The target is a SnoaL-like domain-containing protein.

Target sequence: MANQFEEVIAKAYTAFNERKIDNALSTMQPDVQWSKAWEGGYISGHDEIKKYWTRQWTEINPKVDPVGFNQRENGSLEVKVHQNVKDLQNNILFDGFVKHVYTFQNGLIKTMDIELVENN

Starting antibody Fv, numbered sequentially along each chain: VH: QITLKESGPTLVKPTQTLTLTCSFSGFSADSEFNAIGWIRQPPGKALEWLALIELDDDKSHTTSLKTRLTISKDTSKNQVVLTMTNMDPVDTATYYCARVLFFDFIPLFFAGIWGQGTTVTVSS VL: ELVLTQPPSVSAAPGQKVTISCSGSSSKIRLYGVSWYQQLPGTAPKLLIYDNRLRRSGIPDRFSGSKSGTSATLGITGLQTGDEADYYCGTWIPKEKTFVFGGGTELTVL

All structures and binding outcomes here are computed predictions, not measurements.

Q: In round 1, is predicted binding better after heavy-chain L101E and light-chain R30W, or not?

A: Not better: it is predicted to be far worse, so the starting design remains the running best. Light-chain Arg30 originally forms a salt bridge with target Glu118, while heavy-chain Leu101 grazes target Leu93. The variant cannot be placed reliably. Losing the charge pair or putting a carboxylate beside leucine could each be responsible.

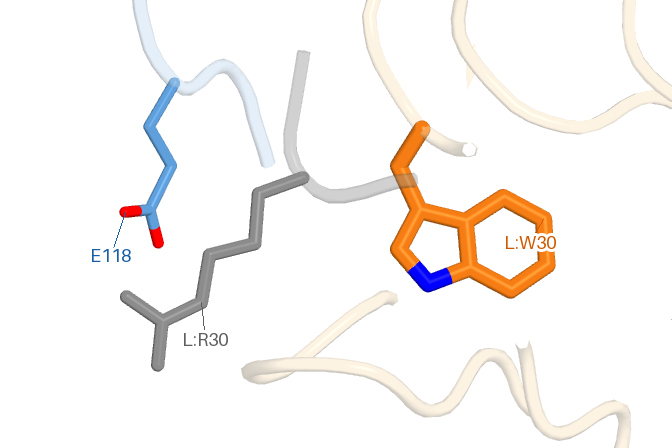
Light-chain R30W near target Glu118, overlaid on the earlier pose, with the old side chain gray, the new one orange and the target blue. Throughout, dashed lines are the polar contacts of just the one model drawn; only those that persist from model to model count as bonds in the text.

Q: Suppose heavy-chain I106D and light-chain R30N/W92Y were present. Would the antibody become a poorer binder?

A: Yes, a far poorer one in the prediction, and the substitutions are dropped. Heavy-chain Ile106, in CDR-H3, sits against target Gln83, Val85 and Phe94, a largely nonpolar patch that probably suits aspartate badly. However, light-chain Arg30 also loses its charge, and light-chain Trp92, which brushes target Trp38, shrinks. With no dependable pose, the blame cannot be divided.

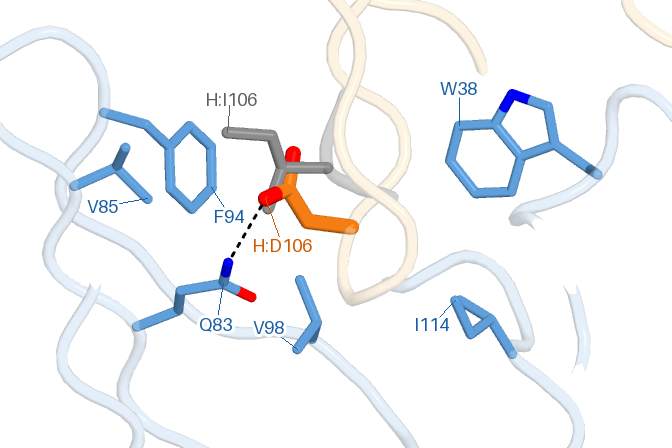
Heavy-chain I106D with target Trp38, Gln83, Val85, Phe94, Val98 and Ile114.

Q: Compared with the running best, does the heavy-chain F105D version have improved binding?

A: No, predicted binding declines sharply, and the starting design stays. Heavy-chain Phe105 rests against target Gln56 and Ile60, whereas the aspartate variant has no trustworthy placement. A short, charged side chain probably gives up that packing and is costly to strip of water.

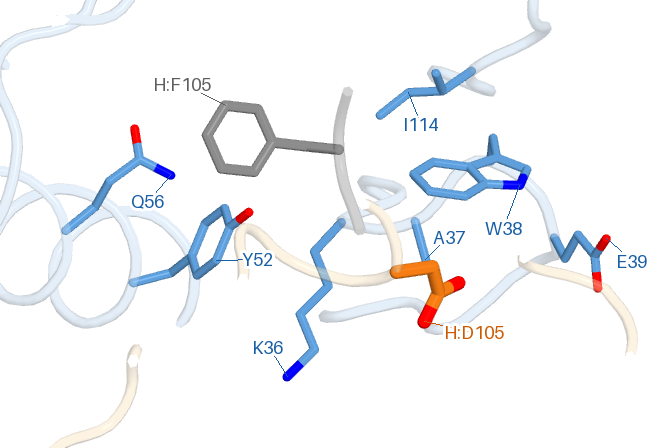
Heavy-chain F105D overlaid on the earlier pose, with target residues including Trp38, Glu39, Tyr52 and Gln56.

Q: Would you expect heavy-chain F105Q with light-chain L31E/Y32L to destabilise the complex?

A: No, the complex is predicted to be stabilised, and this becomes the running best. Heavy-chain residue 105 trades its packing against target Gln56 and Ile60 for hydrogen bonds to target Tyr52 and the Ser35 backbone, plus packing against Tyr52 and Ile114. Unlike aspartate, glutamine is neutral and both donates and accepts hydrogen bonds, which may suit this site.

Light-chain Glu31 keeps leucine's contacts with target Leu116 and Val117, while light-chain Leu32 only skims Leu116, where tyrosine packed. Elsewhere, heavy-chain Glu32 gains a salt bridge to target Arg55, and heavy-chain Asp104 leaves target Ala37 to hydrogen-bond with Tyr52, though close to the like-charged Glu39. No single substitution can take the credit.

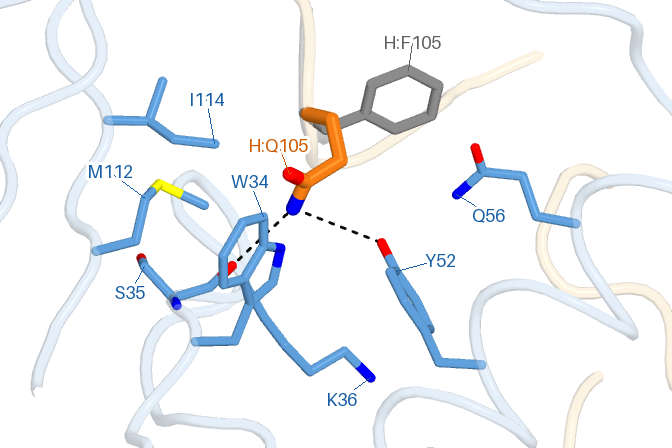
Heavy-chain F105Q with target residues including Ser35, Tyr52, Gln56 and Ile114.

Q: What would you expect if heavy-chain F103L were applied to the running best?

A: Expect much weaker binding, so the substitution is discarded. Heavy-chain Phe103 now lies against target Gln56 and Ile60, and with leucine no convincing complex emerges. The broad aromatic ring may cover this surface in a way that a smaller, branched side chain cannot.

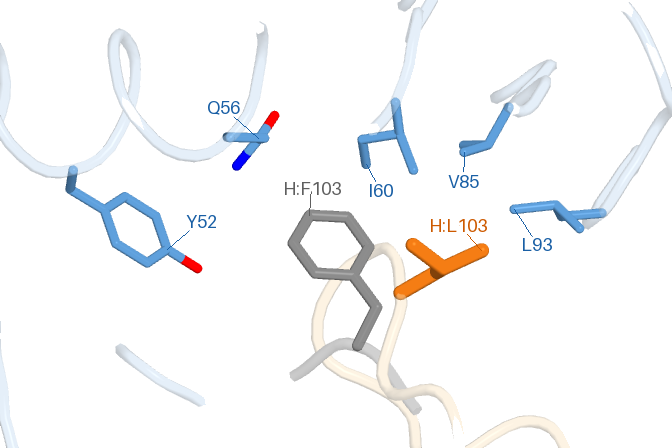
Heavy-chain F103L overlaid on the earlier pose, with target Tyr52, Gln56, Ile60, Val85 and Leu93.

Q: True or false: compared with the running best, heavy-chain E54D changes binding very little.

A: True. Predicted binding is about the same, and the running best is unchanged. Heavy-chain Glu54, in CDR-H2, touches target Glu39 despite their matching charges. The shorter aspartate loses that packing but stays close, so any repulsion probably persists.

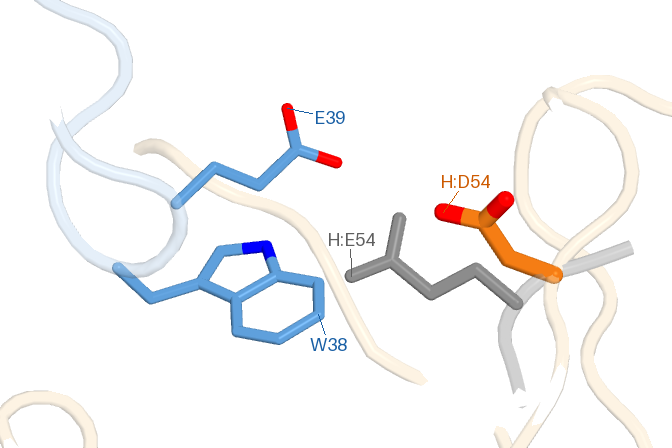
Heavy-chain E54D with target Trp38 and Glu39.

Q: In round 7, is binding better after light-chain R53L, or not?

A: It is predicted to be far worse, so arginine stays. Light-chain Arg53, in CDR-L2, hydrogen-bonds to the backbone of target Asp95 and Asn120. A leucine side chain cannot make those bonds, which may be why the variant finds no reliable pose.

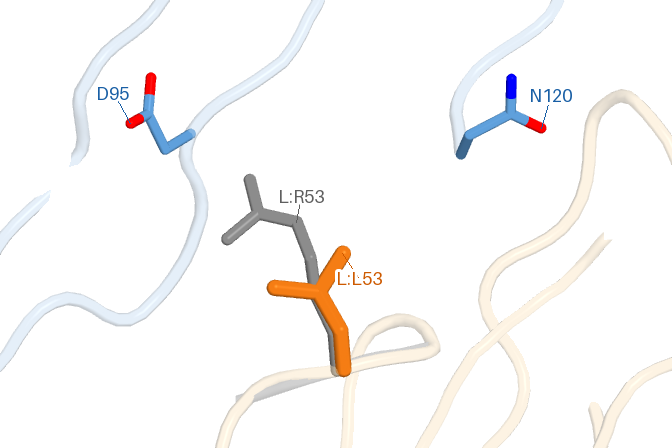
Light-chain R53L overlaid on the earlier pose, with target Asp95 and Asn120.

Q: Suppose heavy-chain L108F and light-chain E31M/N52E were present. Would this be a poorer binder?

A: Yes, it is modelled as much poorer, and none of them is kept. Beforehand, heavy-chain Leu108 contacts target Leu93, light-chain Glu31 contacts target Leu116 and Val117, and light-chain Asn52 hydrogen-bonds to the target's Asn119 backbone. The new contacts are too uncertain to read. Crowding by phenylalanine and loss of asparagine's hydrogen-bond donor are both plausible causes.

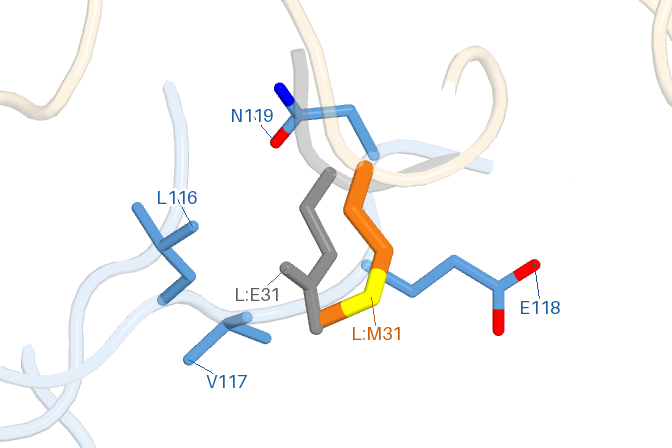
Light-chain E31M with target Leu116, Val117, Glu118 and Asn119.

Q: Against the running best, does the heavy-chain L101M version show improved binding?

A: Yes, predicted binding improves, and methionine is carried forward. Both side chains pack against target Leu93. Elsewhere, light-chain Asp51 gains a hydrogen bond to the target's Asp95 backbone, while light-chain Lys97 loses one to the target's Glu39 backbone. Flexible methionine may settle more easily, but the contacts do not clearly explain the gain.

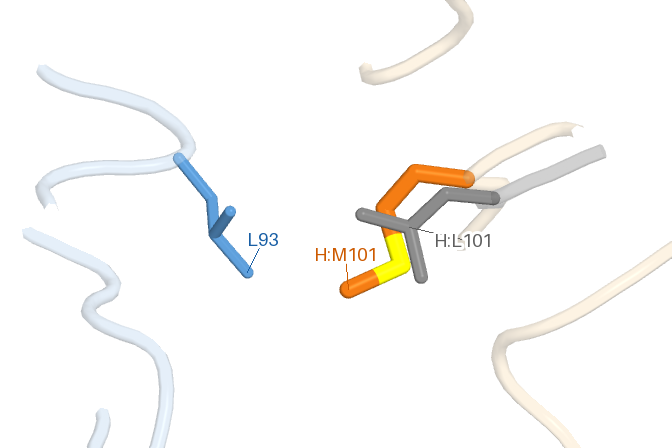
Heavy-chain L101M with target Leu93.

Q: Would you expect heavy-chain M101R/F102I to destabilise the complex?

A: No, the prediction is a more stable complex, which becomes the running best. Heavy-chain Arg101 only grazes target Leu93, where methionine packed, and heavy-chain residue 102 has no steady target contact before or after. Heavy-chain Lys59 gains a hydrogen bond to the target's Glu39 backbone, and heavy-chain Phe103 renews its packing against target Gln56. The benefit may be indirect, through loop shape or charge, and cannot be assigned to either substitution.

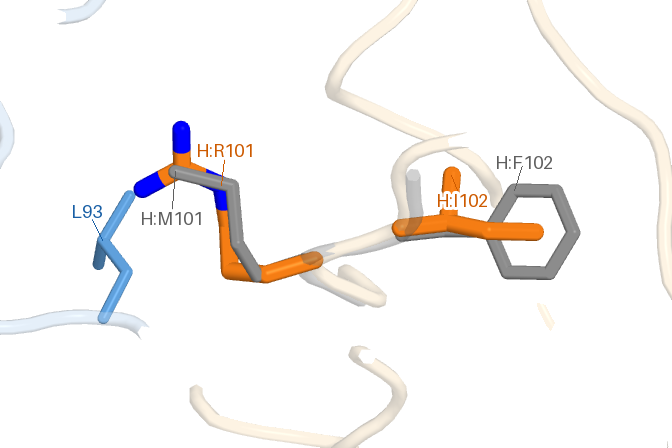
Heavy-chain M101R/F102I with target Leu93.

Q: What would you expect from applying heavy-chain P107M in round 11?

A: Expect far weaker binding, so proline is retained. Heavy-chain Pro107 nestles against target Phe94 and Leu116. Methionine keeps Leu116 and reaches target Ala37, Trp38 and Ile114, but leaves Phe94. Meanwhile, heavy-chain Phe33 and Phe103 lose their packing against target Ile60 and Gln56, respectively. Proline's rigidity probably holds CDR-H3 in a shape that matters more than the added contacts.

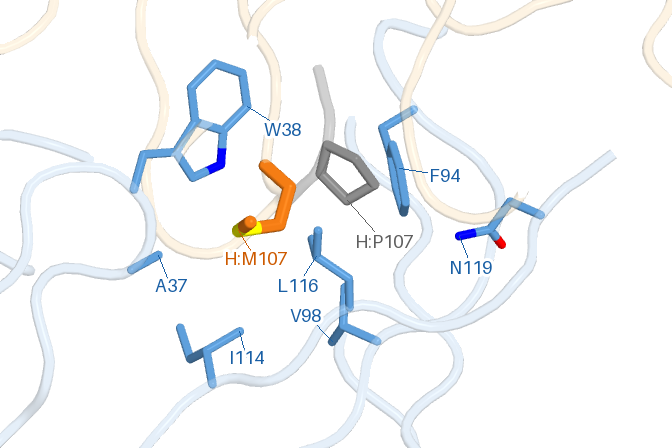
Heavy-chain P107M with target residues including Ala37, Trp38, Phe94, Ile114 and Leu116.

Q: True or false: heavy-chain D104P/P107M with light-chain W92V changes binding very little relative to the running best.

A: False. Predicted binding deteriorates, and the set is dropped. Heavy-chain Asp104 touches target Lys36 and hydrogen-bonds to target Tyr52. Proline gives up both, but packs against target Glu39 without a charge clash. Heavy-chain Met107 again misses target Phe94, and light-chain residue 92 still only brushes target Trp38. The decline is smaller than with P107M alone, suggesting that the other substitutions together partly compensate.

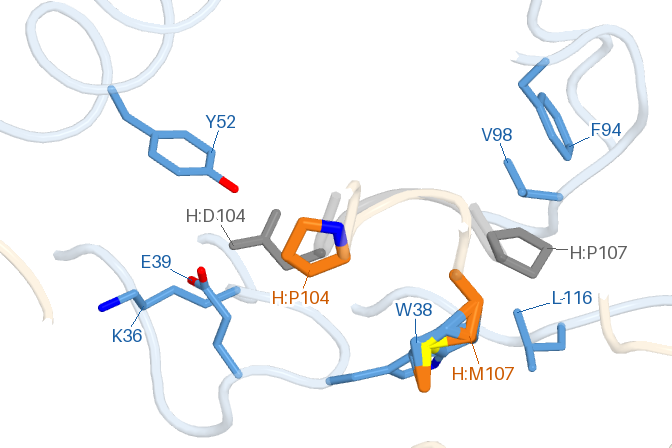
Heavy-chain D104P/P107M with target residues including Lys36, Glu39, Tyr52, Phe94 and Leu116.

Q: Is binding better after heavy-chain F103I/Q105W/I106V, or not?

A: Not better: computed binding is far worse, and the running best stands. Heavy-chain Trp105 abandons glutamine's hydrogen bonds to target Ser35 and Tyr52. It lodges among target Phe16, Ile60, Pro62 and Val64, with hydrogen bonds to Gln56 and Gln83. Heavy-chain Ile103 loses target Gln56, and heavy-chain Val106 trades target Gln83 for Leu93. The pose shifts, perhaps to fit the bulky indole, although no substitution is isolated.

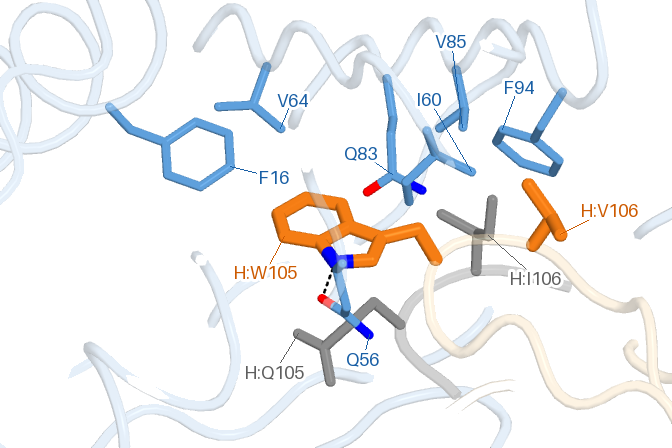
Heavy-chain Q105W/I106V with target Phe16, Gln56, Ile60, Val64, Gln83, Val85 and Phe94.

Q: Suppose heavy-chain F110W were present. Would the antibody bind more poorly?

A: Yes, far more poorly by prediction, so phenylalanine stays. Heavy-chain Phe110 scarcely reaches target Leu93. Tryptophan packs against it, but light-chain Asp51 loses its hydrogen bond to the target's Asp95 backbone. The larger ring may disturb neighbouring loops, though these small changes hardly explain so large a drop.

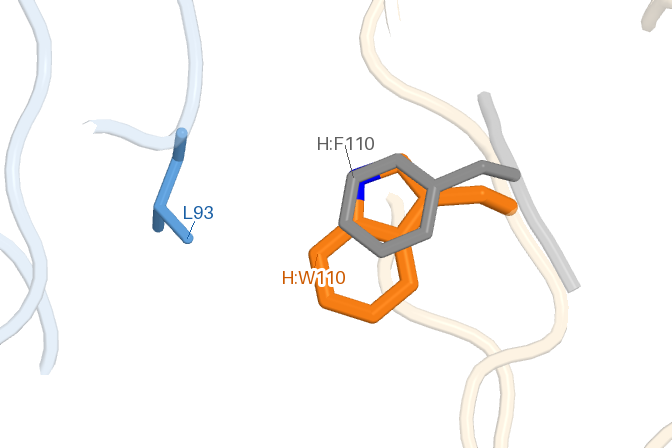
Heavy-chain F110W with target Leu93.

The best design overall comes from round 10. It carries heavy-chain L101R/F102I/F105Q and light-chain L31E/Y32L, has a confidently modelled interface, and is predicted to bind far better than the start.

Final sequence: VH: QITLKESGPTLVKPTQTLTLTCSFSGFSADSEFNAIGWIRQPPGKALEWLALIELDDDKSHTTSLKTRLTISKDTSKNQVVLTMTNMDPVDTATYYCARVRIFDQIPLFFAGIWGQGTTVTVSS VL: ELVLTQPPSVSAAPGQKVTISCSGSSSKIRELGVSWYQQLPGTAPKLLIYDNRLRRSGIPDRFSGSKSGTSATLGITGLQTGDEADYYCGTWIPKEKTFVFGGGTELTVL

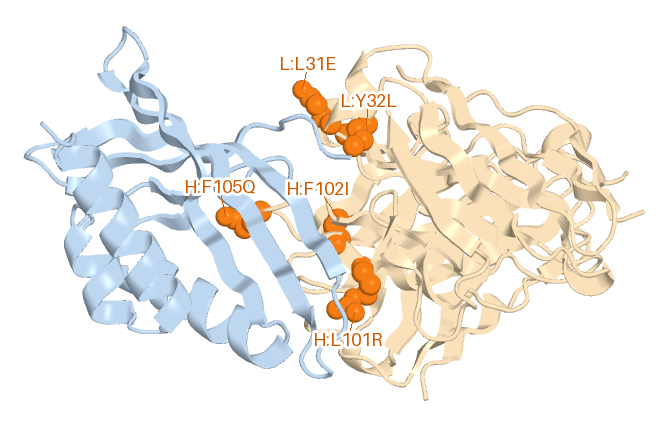
The whole final complex, with the target pale blue, the binder pale orange and side chains that differ from the start as orange spheres.

The predictions favor an interface built around heavy-chain CDR-H3. Position 103 prefers an aromatic ring against target Gln56 and Ile60, and 107 prefers proline against target Phe94 and Leu116. Judging from combined substitutions, 105 suits a neutral hydrogen-bonding side chain facing target Ser35 and Tyr52, while 106 and 108 suit aliphatic ones on the target's Val85, Leu93 and Phe94 patch.

Around this core, they favor keeping polar anchors: light-chain Arg53 at target Asp95 and, less certainly, light-chain Arg30 and Asn52 at target Glu118 and Asn119. They disfavor aspartate at heavy-chain 105 and tryptophan at heavy-chain 110, and possibly acids at heavy-chain 101 and 106. Larger side chains that add contacts of their own while displacing established ones tend to be predicted to bind worse.